User: What is the target?

Expert: It is an ester cyclase from Katanobacteria. The site combines helical surface with neighbouring loops, and the binder is an antibody Fv.

User: The target sequence is: MEPEKLKGIIRSYIEAINKNDPRALDGFFAPNLRTHTLPTGYPRGTEGLKTLISTYQKAFTNFKLKVDDIITEGDTVVVLWSATGKHTDDFMGARATGSALSIAGCSVYKISRDGKITDHWNFINQLDVLKQLGVDVEELQRMPAFA
The starting Fv is: VH: EVQLQESGPSLVKPSQTLSLTCSVTGDSQTSDYLSWIRKFPGNKLEYMGYIDHNETTGYHPSLKSRISITRDTSKNQYYLQLNSVTTEDTATYYCASDSLYVWGAGTTVTVSS VL: DIVLTQSPATLSVTPGDSVSLSCRASQSGGFFAHWYQQKSHESPRLLIKYDKTLNSGIPSRFSGSGSGTDFTLSINSVETEDFGMYFCQQYFAGLYTFGGGTKLEIK

Computed backbone of the complex, before any changes:
């Protein structure tokens, strides 16, 4: 598949995320979607990814992803993105702070020949998120989070 | 649109094996687990387990020693086998696709002498 | 591992009333409540996913919310077709767990 078509599929997927409606993501995924970076305890596959996205959208009002760059190699698409929102509900144990969130991250996709996402990785600096929300980083360093 | 239909016996004797079939028809657009759920008399629902596209299974811990979920891709059918049944297994049995978005009509199984 | 407690067990109302159905999780970590309706002689029907997202074809008189371990399904102006069983559900630790249900019945 041509690089511009691969990029177009992922831009459409990111636009669908920004609709703040899990149903808008239907049709983007292959059967048995592999999710490589979901935290322990999340559902498998598509439901797990929808759960992750919905967690951010519940915790942050006006949660928006912006595509900063897209790079392709073969069937792999890499997205550099930034995200903004306001912390208005619980997030990973942190009560709402009213703080603005401004973060950057990276997502990696593999795309099948019929244009469906088959694999998903997501990378974000979680410590930076917690710092922006006022969580004591020194307290986190004493936890067994690196196990 | 995906349609699911359960079939099998309505009466099974204690200590026997309960065997049910889920037949899937229509256009499938979903990345799917096929799940089995049952509803007891008194309206309690229990998730029994799933089988995915790669035939990986996961079972409720209380059933793990007695349950088997399998599939036949050429017939687009899924099978539930529950061994050594007792009257406590009397229930309406459903298959459901995906993250429980689509449910079959259900089939009622009574376990009785 | 997780228990979902629904209250009330039975709710008797007149068509046109507005109602709220409660679901409480025994511990955190299930993320969201999902809600199903089951009418007499029918299979369960998905109403709401992720606390508040209406499934396709579900009337807007249904709504959902959640905070911590407490989740609510609301029906604004109950219609006669709404009577039946309502179940909440969470995914937790590899299992889909259902609440005990609330029966919505005509007064």
């Amino acid at each position: 598949m041509e690089p511009e078509k691969l990029k177009g599929i992922i831009r459409s997927y990111i636009e669908a995320i920004n609709k703040n409606d899990p149903r808008a993501l239907d049709g983007f995924f292959a059967p048995n979607l592999r999710t490589h970076t979901l935290p322990t305890g999340y559902p498998r596959g598509t439901e797990g990814l929808k759960t992750l996205i919905s967690t951010y959208q519940k915790a942050f009002t006006n949660f928006k992803l912006k595509v900063d760059d897209i790079i392709t190699e073969g069937d792999t698409v890499v997205v550099l993105w930034s995200a903004t929102g306001k912390h208005t509900d619980d997030f990973m144990g942190a009560r709402a702070t009213g703080s603005a969130l401004s973060i950057a991250g990276c997502s990696v996709y593999k795309i099948s020949r019929d244009g469906k996402i088959t694999d998903h990785w997501n990378f974000i600096n979680q410590l930076d998120v917690l710092k922006q929300l006022g969580v004591d980083v020194e307290e986190l360093q004493r936890m067994p989070a690196f196990a | 649109e995906v349609q699911l239909q359960e079939s099998g016996p309505s009466l099974v004797k204690p200590s026997q094996t309960l065997s049910l079939t889920c037949s899937v028809t229509g256009d499938s657009q979903t990345s799917d687990y096929l799940s089995w759920i049952r509803k007891f008399p008194g309206n309690k629902l229990e998730y029994m387990g799933y089988i995915d596209h790669n035939e990986t299974t996961g079972y409720h811990p209380s059933l793990k020693s007695r349950i088997s979920i399998t599939r036949d891709t050429s017939k687009n059918q899924y099978y539930l086998q529950l061994n050594s049944v007792t009257t406590e297994d009397t229930a309406t049995y459903y298959c459901a696709s995906d993250s429980l978005y689509v449910w079959g009509a259900g089939t009622t199984v009574t376990v009785s002498s | 591992d997780i228990v979902l407690t629904q209250s009330p067990a039975t709710l008797s109302v007149t068509p046109g009333d507005s109602v709220s159905l409660s679901c409480r999780a025994s511990q955190s970590g299930g993320f969201f409540a999902h809600w199903y309706q089951q009418k007499s002689h029918e299979s369960p029907r998905l109403l709401i996913k992720y606390d508040k997202t209406l499934n396709s074809g579900i009337p807007s008189r249904f709504s959902g919310s959640g905070s911590g371990t407490d989740f609510t399904l609301s029906i604004n102006s109950v219609e006669t077709e709404d009577f039946g069983m309502y179940f909440c559900q969470q995914y937790f630790a590899g299992l889909y767990t259902f609440g005990g249900g609330t029966k919505l019945e005509i007064k």
How do they meet?

Expert: Numbering runs sequentially along each chain; binder residues are marked heavy or light, and unmarked residues are the target's. Light F31, F32, Y50 and Y91 provide aromatic packing, while heavy D52, light K49 and light D51 form salt bridges with R44, E47 and K58 respectively. All structures and binding changes here are computed predictions, not laboratory measurements.

User: Each step builds on the incumbent, the best design so far. What does light Y50D+L54Y do?

Expert: In CDR-L2, light Y50 lies against P22, K50, T51 and S54, and light L54 makes a backbone hydrogen bond with R23. The variant is predicted to bind far worse, with no reliable placement on the target. Exchanging a broad ring for a short carboxylate probably costs packing, though the replacements cannot be judged separately here.

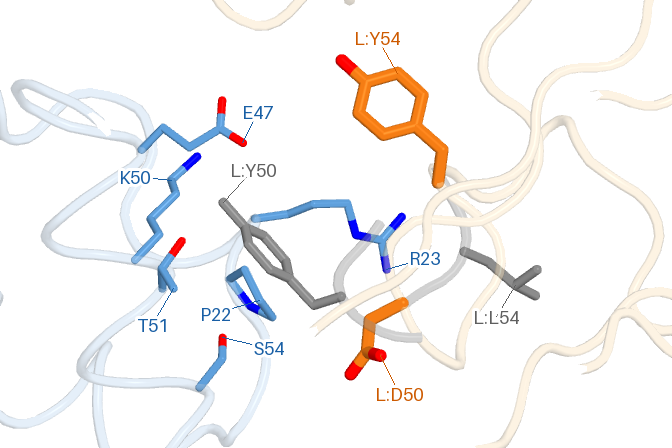
Light Y50D+L54Y is overlaid on the earlier pose near P22, R23, K50 and T51, with old side chains gray, new ones orange and target residues blue. Dashes in these pictures mark polar contacts in a single prediction; some don't hold up in repeat predictions, and the text doesn't count them.

User: What about heavy Y33F + light F32Y?

Expert: Heavy Y33, in CDR-H1, has no consistent contact; light F32, in CDR-L1, rests on the helix at T51, S54, T55 and K58. Predicted binding is much worse, and no dependable pose emerges. The added hydroxyl may fit poorly against the helix, but the heavy replacement could also contribute.

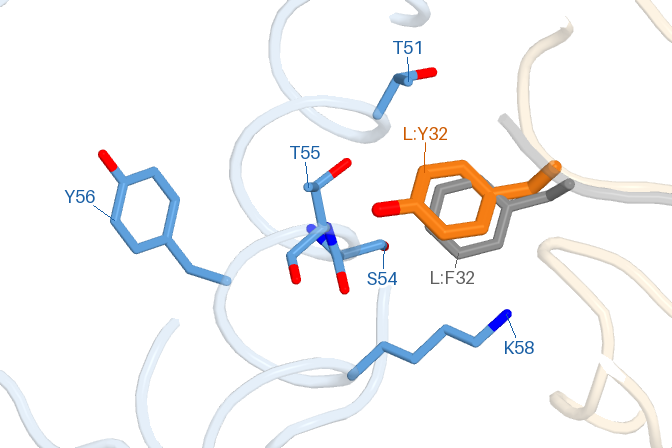
Light F32Y is overlaid on the earlier pose beside T51, S54, T55 and K58.

User: And light T53F+A93R?

Expert: Light T53, in CDR-L2, touches P22, while light A93, in CDR-L3, has no regular partner. This pair is predicted to bind far better and becomes the incumbent. Light F53 spreads across N20, D21 and P22, whereas light R93 only grazes G41. The ring's wider coverage is a plausible reason, although neither replacement is tested alone.

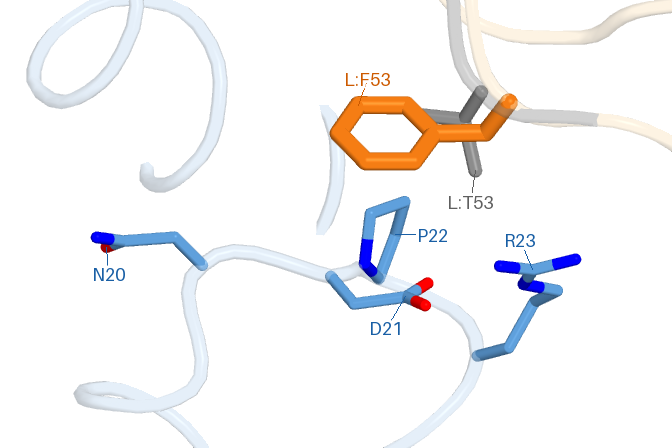
Light T53F is shown with N20, D21, P22 and R23.

User: How does light Y91L fare?

Expert: Light Y91, in CDR-L3, sits against the loop residues Y42 and P43. Predicted binding is essentially unchanged, so the incumbent stays. Leucine keeps those contacts, and light F53 also reaches R23. An aliphatic side chain apparently suffices in this setting.

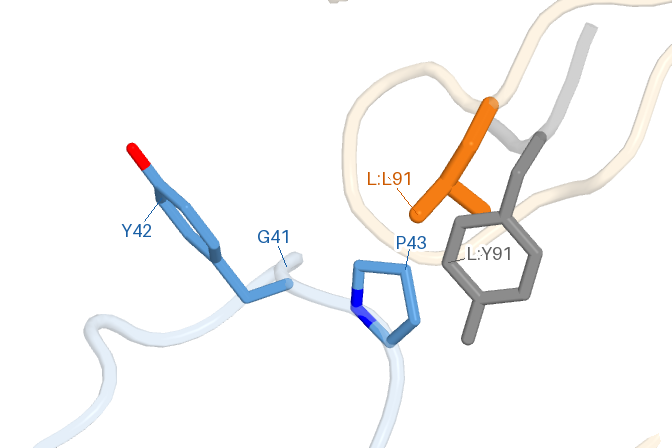
Light Y91L appears beside G41, Y42 and P43.

User: What happens with heavy Y33M + light D51G?

Expert: In the incumbent, heavy Y33 leans on R44, and light D51, in CDR-L2, pairs with K58. The variant is predicted to bind much worse and cannot be placed with confidence. Glycine cannot form the salt bridge and may loosen the loop, while methionine lacks a flat face for arginine. Either could be responsible.

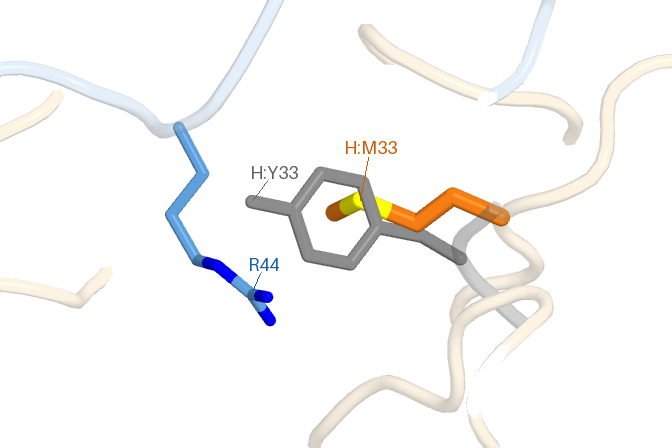
Heavy Y33M is shown with R44.

User: What about heavy D52F?

Expert: Heavy D52, in CDR-H2, forms a salt bridge with R44. Binding is predicted to be worse. Phenylalanine still lies against R44, and heavy D32 gains hydrogen bonds to T46, but these seem not to repay the lost charge pairing.

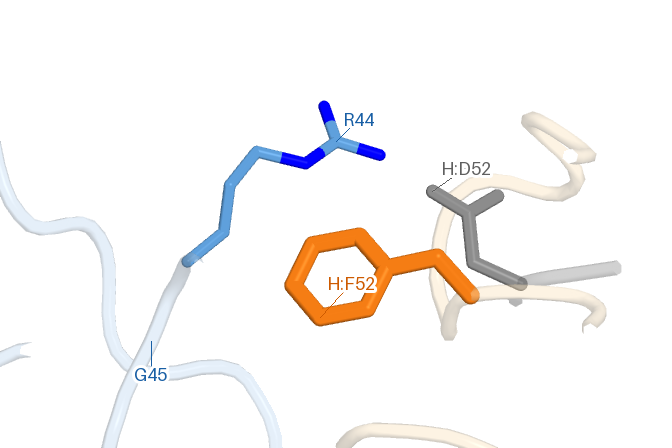
Heavy D52F appears near R44 and G45.

User: And light Y50I?

Expert: Light Y50 now covers P22, K50 and T51 and hydrogen-bonds to E47. With isoleucine, the design is predicted to bind far worse, leaving no trustworthy pose. A short, branched side chain probably cannot stand in for the flat ring and its hydroxyl.

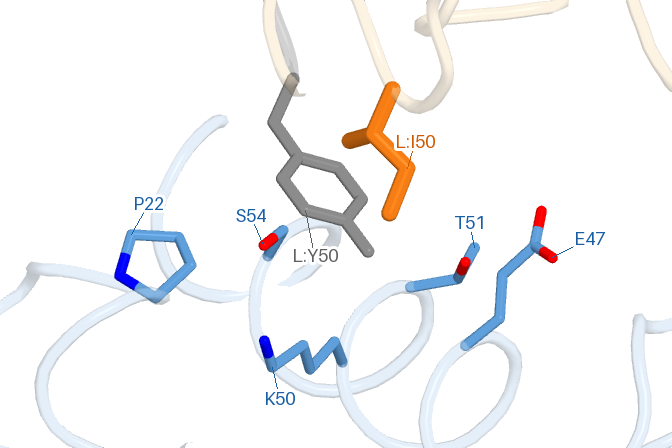
Light Y50I is shown among P22, E47, K50, T51 and S54.

User: What does light F32W do?

Expert: Light F32 still rests on T51, S54, T55 and K58. The prediction is for much worse binding, with the placement uncertain. Tryptophan may be too bulky for this stretch of helix, which would also fit the step containing tyrosine here.

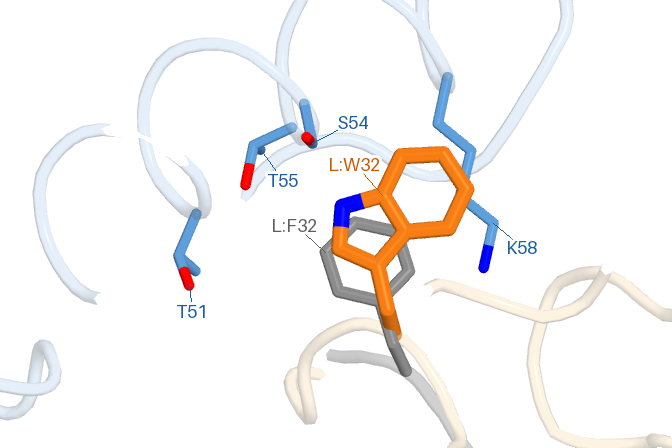
Light F32W appears with T51, S54, T55 and K58.

User: How about light Y96W?

Expert: Light Y96, in CDR-L3, hydrogen-bonds to E47 in the starting design but has no lasting contact in the incumbent. The variant is predicted to bind better and is carried forward. Light W96 presses against E47, and heavy D32 gains a hydrogen bond to the backbone of T46. The larger ring likely fills space that tyrosine leaves open.

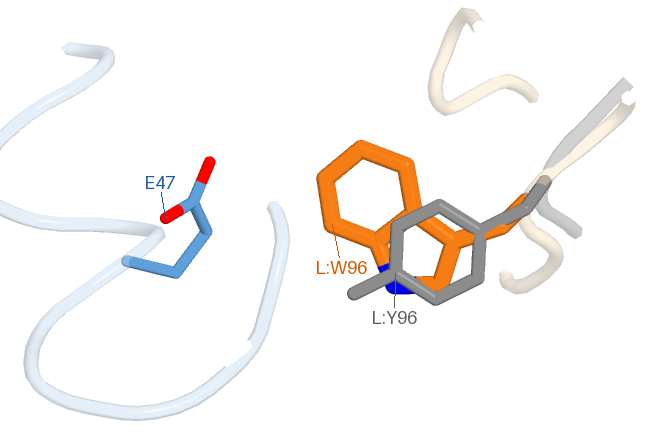
Light Y96W is shown beside E47.

User: What happens with heavy L34W?

Expert: Heavy L34, in CDR-H1, makes no sustained contact with the target. This step is predicted to make binding worse. Tryptophan finds no partner either, but contacts change around it. Heavy S99 loses E47 and heavy D32 loses T46, while heavy S31 meets N32, heavy Y33 meets R44 and heavy Y101 bonds to E47. The bulk probably acts indirectly by rearranging nearby loops.

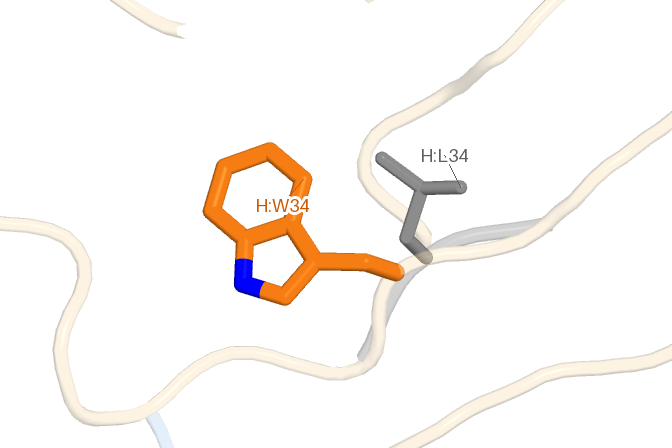
Heavy L34W is shown with no target residue close enough to draw.

User: What does light Y91L do in the current incumbent?

Expert: Light Y91 again lies against Y42 and P43. This time the design is predicted to bind worse. Leucine retains those contacts, light W96 reaches P43 and heavy Y33 reaches R44, but heavy D32 loses its bond to T46. Only light Y96W distinguishes this from the earlier attempt, suggesting that these CDR-L3 positions influence each other.

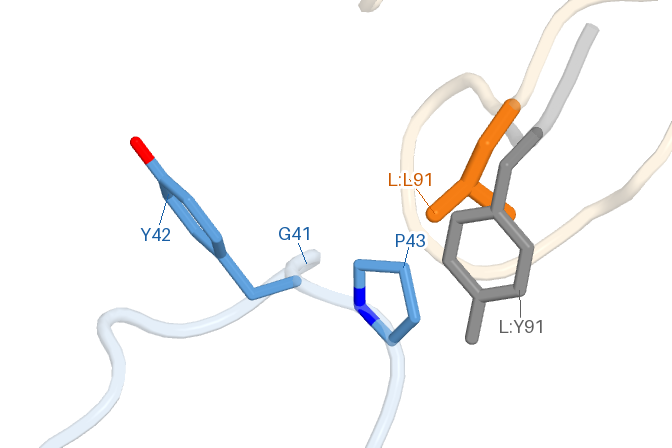
Light Y91L is shown near G41, Y42 and P43.

User: And light Y91L+F92G?

Expert: Light Y91 contacts Y42 and P43; its neighbour, light F92, has no stable target contact. Far worse binding is predicted, and the pose shifts. Light L91 merely brushes P43 and T51, and light G92 skims G41. Heavy D32, H53 and S99 lose interactions, although heavy Y33, heavy Y101 and light F31 gain others. The drop exceeds that for leucine alone, so glycine may deprive the loop of support.

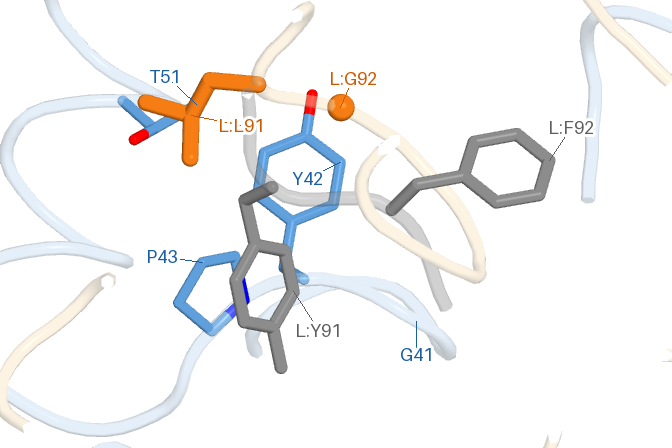
Light Y91L+F92G appears with G41, Y42, P43 and T51.

User: How does heavy N54D fare?

Expert: Heavy N54, in CDR-H2, has no persistent contact. The variant is predicted to bind better and becomes the incumbent. Heavy D54 forms a salt bridge with R44, against which heavy D52 now also packs, while light F53 trades N20 for R23. Aspartate is nearly the same size as asparagine, so the gain likely comes from complementing the arginine's charge.

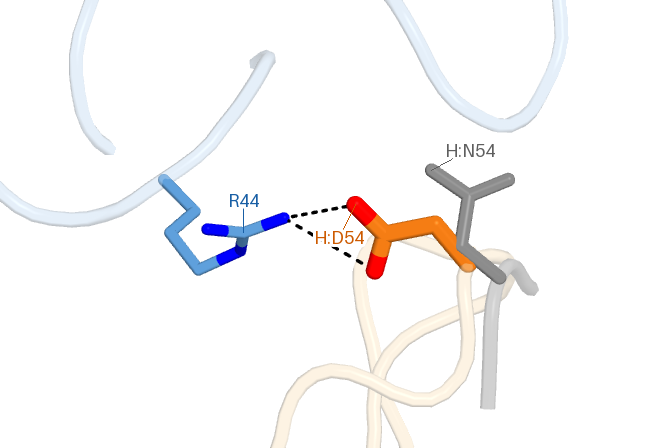
Heavy N54D is shown beside R44.

User: What about light Y50H?

Expert: Light Y50 lies against P22, E47 and K50 and hydrogen-bonds to E47. With histidine, predicted binding is far worse, and no convincing pose remains. Although aromatic and able to hydrogen-bond, histidine probably lacks tyrosine's reach and packing surface.

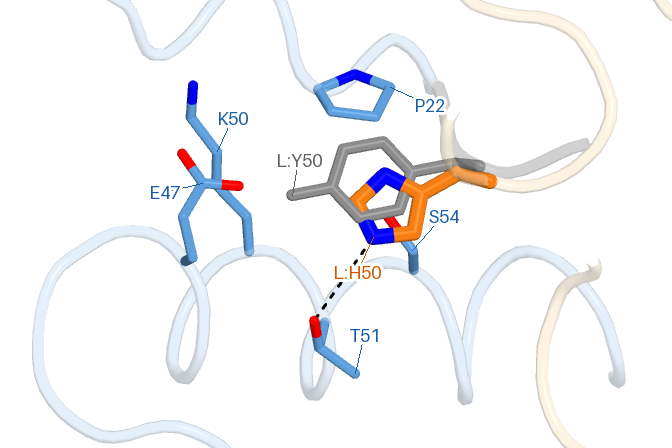
Light Y50H appears among P22, E47, K50, T51 and S54.

User: Which design is best overall?

Expert: It carries heavy N54D + light T53F+A93R+Y96W. It is predicted to bind far better than the start, with a confidently modelled interface.

Its sequence is: VH: EVQLQESGPSLVKPSQTLSLTCSVTGDSQTSDYLSWIRKFPGNKLEYMGYIDHDETTGYHPSLKSRISITRDTSKNQYYLQLNSVTTEDTATYYCASDSLYVWGAGTTVTVSS VL: DIVLTQSPATLSVTPGDSVSLSCRASQSGGFFAHWYQQKSHESPRLLIKYDKFLNSGIPSRFSGSGSGTDFTLSINSVETEDFGMYFCQQYFRGLWTFGGGTKLEIK

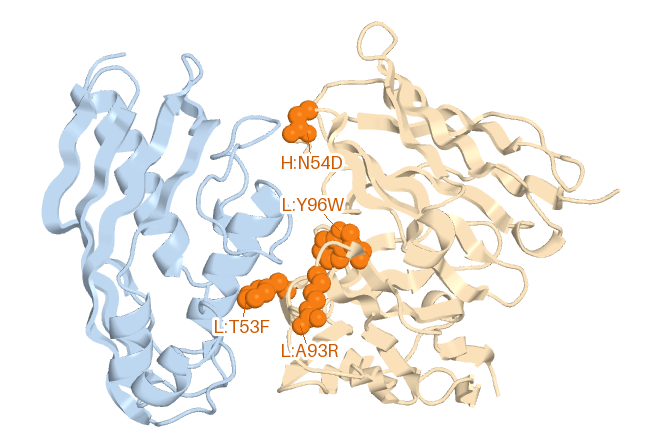
The whole final complex shows the target in pale blue and the binder in pale orange, with side chains that differ from the start as orange spheres.

User: What does this target want from a binder?

Expert: The predictions favor closely fitted aromatics on the light chain: tyrosine at light 50 against P22, E47 and K50, phenylalanine at light 32 along the helix, and tryptophan at light 96 against E47. Light F31 and Y91 cover the loop from G41 to P43. Light F53 covers the P22 region, though its benefit is seen only together with light R93.

They also favor complementary charges around that packing, especially aspartates at heavy 52 and 54 for R44. The best design also keeps light D51 opposite K58 and the untested light K49 opposite E47.

They argue against smaller side chains at light 50, larger rings at light 32, and swapping the charge at heavy 52 for a hydrophobic ring. Leucine at light 91 is disfavored once light W96 is present. Even positions without steady target contacts call for care, since bulk at heavy 34 and glycine at light 92, added to light L91, are both predicted to make binding worse.